Minibinder mutations against a protein adenylyltransferase

The target is a protein adenylyltransferase, possibly a single domain of it.

Target sequence: MEMNKNNFKFKKTEIGLIPEDWEVVKYIKVLKKLKPILEREFKVSKIGLFGSVVRNEQSQDSDIDIIVEFSEPIGLKFVELAEFLEKKLGRKVDLVSSKGISPYIKPYIEKEVIYI

Starting minibinder: MTFLEFLKLMLPILLKFMPDYKELIAEQIDDEVFLFGITRSGRKRQLGIFGDDEESRKEIRDFIERNQ

Predicted starting complex, target first:
């Protein structure tokens, strides 16, 4: 295996070189800080990032793919949760619950997901 | 009447308040009822997760009342 940083690419900016995957680290930090609120206000028992942002394939307009589990059904607060996350992350969110995902797709998500 | 049957009857009304979607789908998965929306590009989005209880029915009625 090549020991070089194949998954750590840098881009040149006015302030120097920065890792291209910097964005996902930011989202992880934000979600970790939000976790008590997510648990208390939205009954979230588990939350993870997946999709293009964790694969470092996101475009400027890509949604952030988020998978959640709940301790109990939350009704239409599901939409409120998605909007809350969009506001906190500064980007559109594609929110899915584990139970609502096709069983044919779920294993692929589980292979790449970063749980917070 | 089950909550799934109730929600299916409400879908046309709910759709009026959700203009990003061309279609709404209610589906029972295990002991929970899911509300999905189909975007105009054909993507399926989860919109809600409900139990079969009076609280869920009240929530749908309250949503419709607030948005009329």
């Amino acid at each position: 295996m090549e020991m070089n940083k194949n998954n750590f690419k840098f881009k040149k900016t006015e302030i120097g070189l920065i890792p291209e995957d910097w964005e996902v680290v930011k989202y992880i930090k934000v979600l970790k800080k939000l976790k008590p609120i997510l648990e208390r206000e939205f009954k979230v028992s588990k939350i993870g990032l997946f999709g293009s942002v964790v694969r470092n394939e996101q475009s400027q307009d890509s949604d952030i793919d988020i998978i959640v589990e709940f301790s109990e059904p939350i009704g239409l607060k599901f939409v409120e949760l998605a909007e809350f996350l969009e506001k906190k992350l500064g980007r559109k969110v594609d929110l899915v619950s584990s139970k609502g995902i096709s069983p044919y797709i779920k294993p692929y998500i589980e292979k790449e997901v970063i749980y917070i | 009447m089950t909550f799934l049957e109730f929600l299916k009857l409400m879908l046309p009304i709910l759709l009026k308040f959700m203009p990003d979607y061309k279609e709404l789908i209610a589906e029972q998965i295990d002991d929970e009822v899911f509300l999905f929306g189909i975007t105009r590009s054909g993507r399926k989005r989860q919109l809600g997760i409900f139990g079969d209880d009076e609280e869920s029915r009240k929530e749908i009625r309250d949503f419709i009342e607030r948005n009329q």

All structures here are computed, and every statement about binding is a prediction from a modelled interface, not a measurement.

Round 1 applies G48F/F63I to the starting design, the first template, and predicted binding is much weaker. Gly48, on the binder's third strand, had grazed target Gly75 and Phe78, while Phe63, on its second helix, rested against target Leu76. The mutant has no reliable docked position. A ring may not fit where glycine sat, but the shrinking of Phe63 could also be responsible.

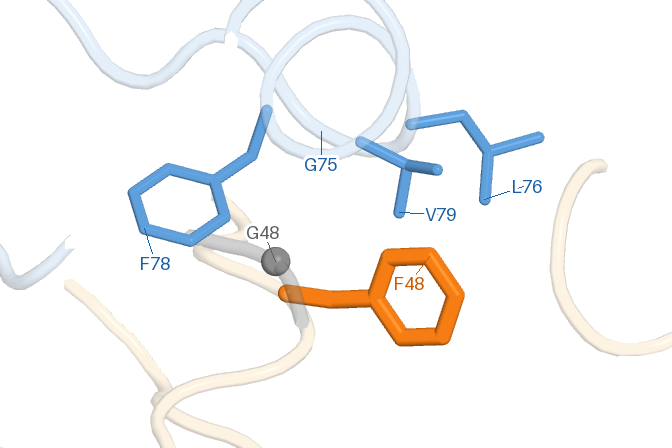
G48F near target Gly75, Leu76, Phe78 and Val79, with the old side chain gray, the new one orange and the target blue. Here and below, any dashes link polar atoms that lie close in one sampled model; the text counts only contacts that most of the models share.

In round 2, F34T/F50L makes the modelled interaction much weaker. Phe34, on the second strand, had covered target Lys99 and Gly100, and Phe50, on the third, lay against Gly75 and Leu76. Both rings give way to smaller side chains, and the binder no longer docks convincingly. The two losses cannot be separated.

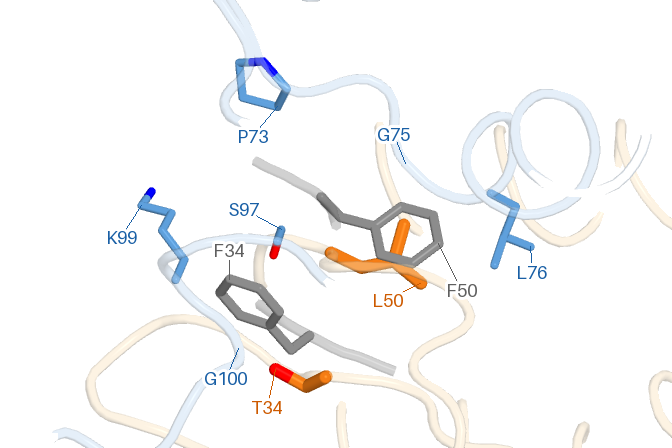
F50L and F34T with target Pro73, Gly75, Leu76, Ser97, Lys99 and Gly100.

Round 3 tries F34Q/R45K, and predicted binding is about the same. Gln34 trades the ring's packing for a hydrogen bond to target Ser97. On the third strand, Lys45 only brushes target Val93 and Asp94, where arginine made salt bridges to Asp63 and Asp94. Binder Ile29 and Asp31 now engage target Lys99, while Glu32 and Gln46 lose some contacts. Gains may offset losses, and the template stays.

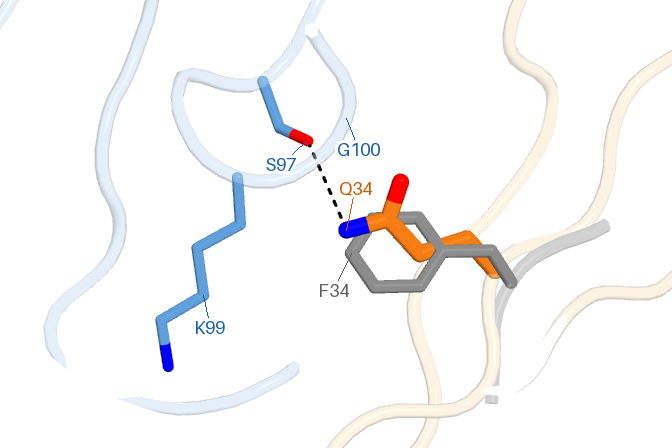
F34Q beside target Ser97, Lys99 and Gly100.

With E32R/E59Y/F63V in round 4, predicted binding is far weaker. Glu32, on the second strand, had touched target Pro73 and formed a salt bridge with Lys99, so arginine brings like charges together. Glu59, on the second helix, had hydrogen-bonded to the backbone of target Leu76, whose side chain valine is less able to reach than Phe63. No dependable complex emerges, and any of these changes could be the cause.

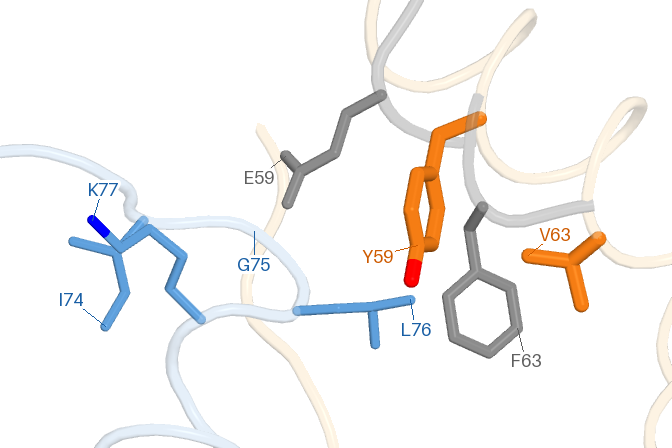
E59Y and F63V with target Ile74, Gly75, Leu76 and Lys77.

Round 5 tests F50S alone, and the modelled interaction gets much weaker. A small polar side chain replaces the ring that covered target Gly75 and Leu76, and the binder cannot be placed with confidence. Glycine leaves the target backbone exposed and leucine adds a greasy edge, so this patch probably needs a broad hydrophobic face against it.

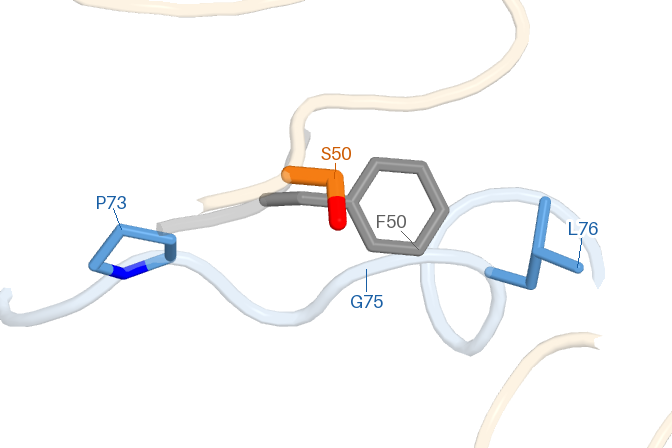
F50S beside target Pro73, Gly75 and Leu76.

Q46S/E59N, in round 6, gives much weaker predicted binding. Gln46, on the third strand, had nestled among target Phe78, Val96, Ser97 and Gly100, hydrogen-bonding to the Ser97 side chain and the Ser97 and Gly100 backbone. Serine keeps only the Phe78 contact, apparently too short for the rest. Asn59 retains the bond to the Leu76 backbone but loses its packing, so either mutation may contribute.

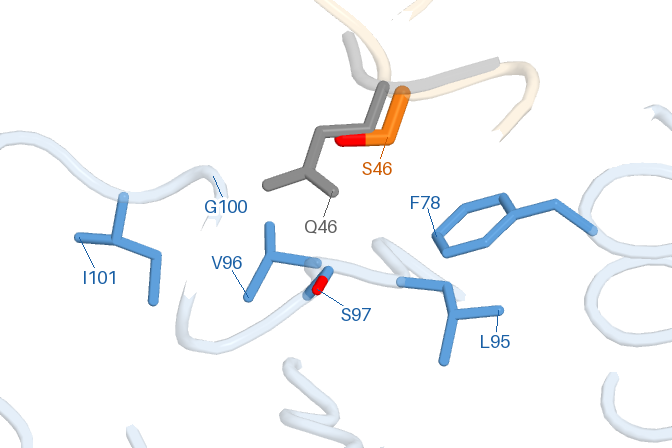
Q46S with target Phe78, Leu95, Val96, Ser97, Gly100 and Ile101.

Round 7 introduces Q46M/F50L, and predicted binding is again far weaker. Methionine has roughly glutamine's reach but lacks the amide that bonded to target Ser97 and Gly100, and leucine offers Gly75 and Leu76 less surface than Phe50. With no trustworthy placement to inspect, both explanations remain plausible.

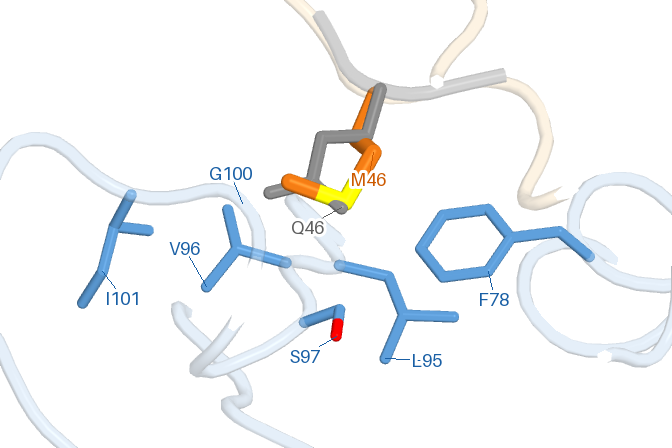
Q46M with target Phe78, Leu95, Val96, Ser97, Gly100 and Ile101.

In round 8, the modelled interaction gets much weaker with L47F/I60T. Leu47, on the third strand, had sat against target Val79, and Ile60, on the second helix, just reached Leu76. The mutant finds no settled position. The ring may crowd Val79, or polar threonine may loosen the helix's hydrophobic packing.

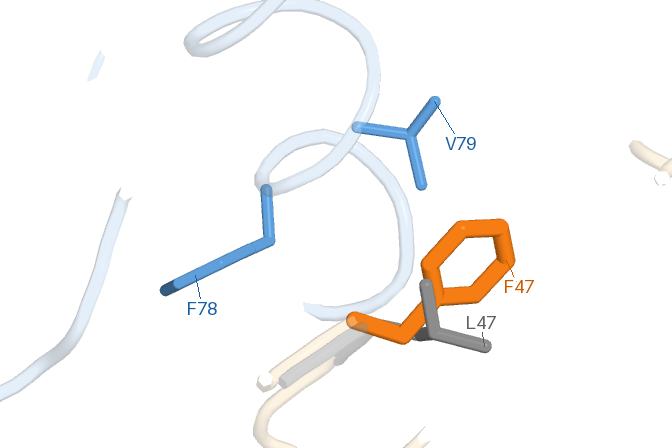
L47F beside target Phe78 and Val79.

Round 9 changes the same positions with L47I/I60F, and predicted binding is much weaker. Docking is again uncertain, although both side chains remain hydrophobic. Isoleucine branches closer to the backbone than leucine, and phenylalanine adds bulk near target Leu76, which suggests that shape matters at one or both sites.

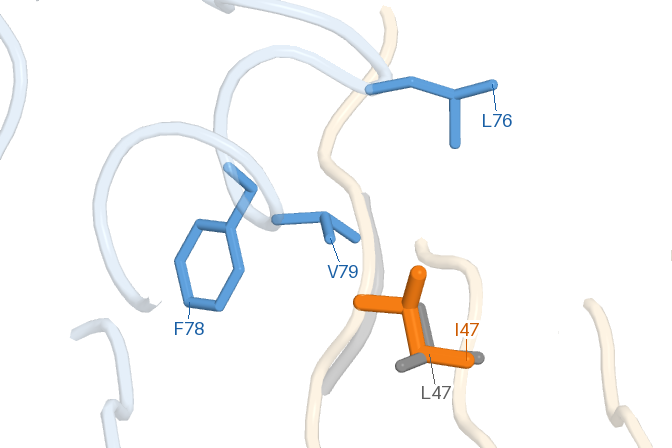
L47I with target Leu76, Phe78 and Val79.

Round 10 brings M18F/R40K/S41K, and predicted binding is stronger. All are in binder loops. Met18 had no consistent target contact, whereas Phe18 lightly touches target Leu76 and Val79, perhaps extending the hydrophobic cover there. Positions 40 and 41 make no lasting contact before or after. Binder Arg45 gains packing against Asp94, and Glu59 loses its packing against Leu76. No single mutation can be credited, and all three enter the template.

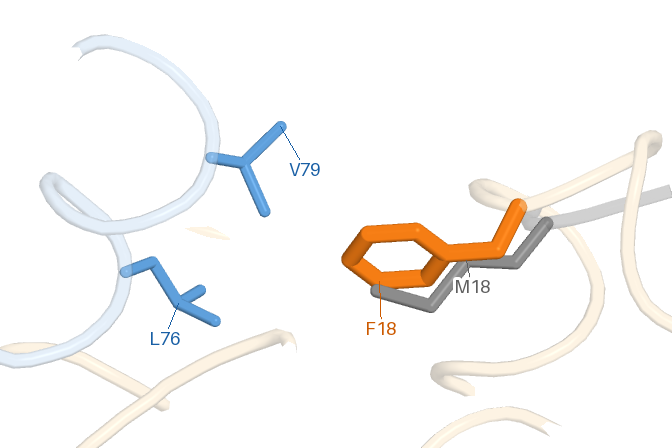
M18F near target Leu76 and Val79.

With G51A in round 11, the modelled interaction gets stronger. This loop residue, just past the third strand, skims target Pro73 as either glycine or alanine, so the contacts do not explain the gain. Alanine may restrict the loop and steady the strand. It joins the template.

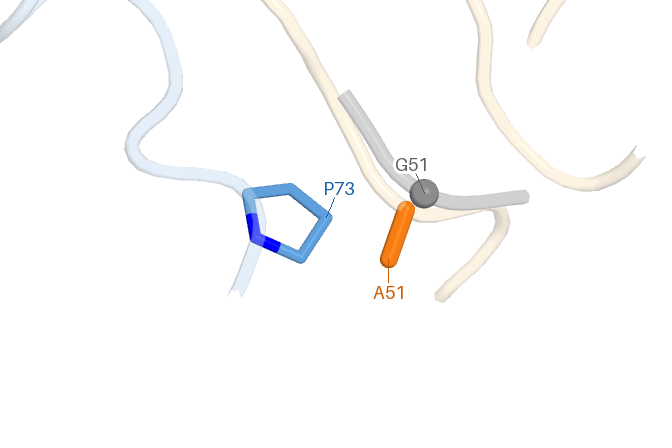
G51A beside target Pro73.

F34H/E59F, in round 12, makes predicted binding weaker. His34 still meets target Lys99 but leaves Gly100. Phe59 lies against Leu76, giving up glutamate's Gly75 contact and its hydrogen bond to the Leu76 backbone, which a phenyl ring cannot make. Binder Gln46 also loses its hold on Val96 and Gly100. New packing of Ile29 on Lys99 and Ala51 on Pro73 apparently does not compensate.

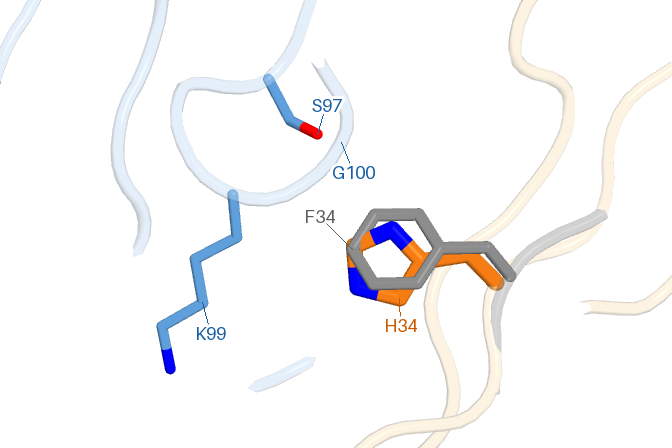
F34H beside target Ser97, Lys99 and Gly100.

Round 13 applies I49L/F50Y/F63Q, and predicted binding is much weaker. On the third strand, Leu49 keeps isoleucine's backbone hydrogen bonds to target Ile74 and Gly75 and its contact with Phe70, but exchanges Phe78 for Pro73. Tyr50 and Gln63 meet the same residues as before, though with more polar side chains. Binder Arg45 loses Asp94, and Gln46 loses Val96. The strand may sit less snugly, but the cause is not isolated.

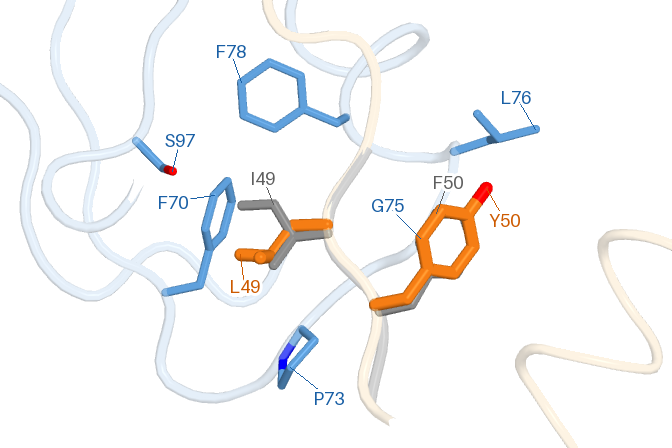
I49L and F50Y with target Phe70, Pro73, Gly75, Leu76, Phe78 and Ser97.

Round 14 tests F63Y, and the modelled interaction is essentially unchanged. Tyrosine rests on target Leu76 as phenylalanine does, suggesting that the ring supplies the contact and the hydroxyl is tolerated. The template keeps Phe63.

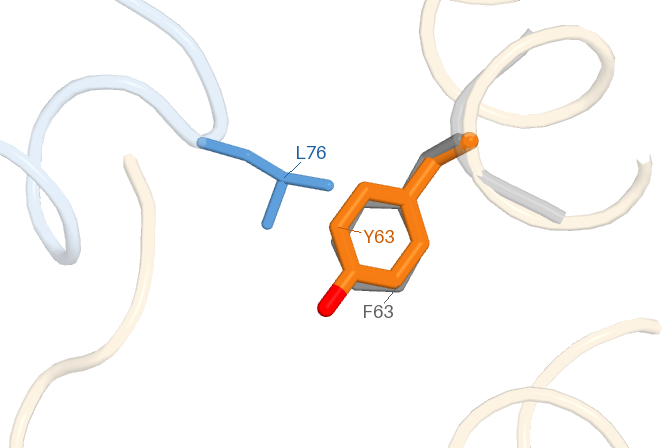
F63Y beside target Leu76.

After D30G in round 15, predicted binding stays about level. Neither aspartate nor glycine at this binder loop position keeps contact with the target, which fits the lack of effect. The mutation is not carried forward.

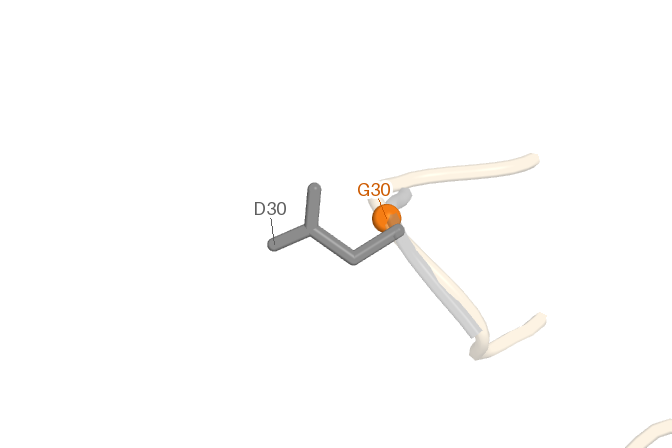
D30G, with no target residue close enough to draw.

In round 16, M10Q/R57H makes predicted binding stronger. Position 10 is on the first helix and position 57 on the second, and neither has a persistent target contact before or after. The contacts offer no explanation, though an effect through the binder's own fold is possible. Both mutations are kept.

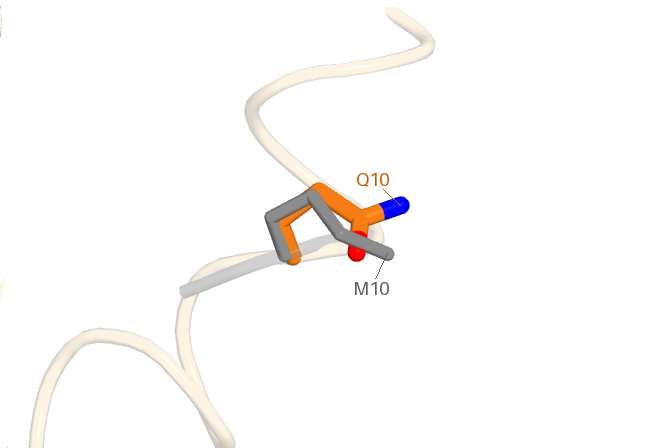
M10Q, with no target residue close enough to draw.

The best design carries M10Q/M18F/R40K/S41K/G51A/R57H. Its predicted binding is much stronger than the starting design's, and its interface is modelled with confidence.

Best design: MTFLEFLKLQLPILLKFFPDYKELIAEQIDDEVFLFGITKKGRKRQLGIFADDEESHKEIRDFIERNQ

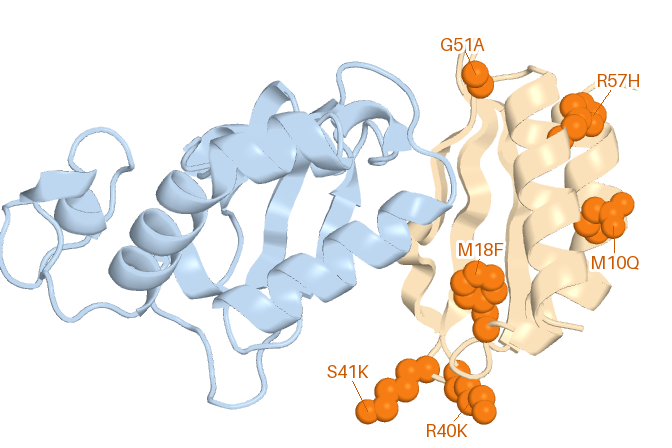
The whole final complex, with the target pale blue, the binder pale orange and side chains that differ from the start as orange spheres.

The predictions favor a binder whose third strand pairs with the backbone of target Ile74 and Gly75 through Ile49, whose side chain meets Phe70 and Phe78. The best-supported need is a large hydrophobic ring at position 50, over Gly75 and Leu76. Evidence from combined mutations also favors a long amide at 46 for Ser97 and Gly100, leucine at 47 against Val79, and glutamate at 59 for the Leu76 backbone. Position 63 accepts phenylalanine or tyrosine against Leu76. At the edges, Glu32 and Phe34 meet target Lys99 and Arg43 pairs with Asp94, while the ring at 34 and the Arg45 salt bridges appear replaceable.

The changes to avoid are a small polar residue at 50 and, less certainly, bulk at 48, positive charge at 32, loss of the amide at 46, non-aromatic residues at 63 and reshaping of Leu47, Ile49 or Ile60. The predicted gains all come from leaving the central contacts in place and changing residues at the rim or away from the interface.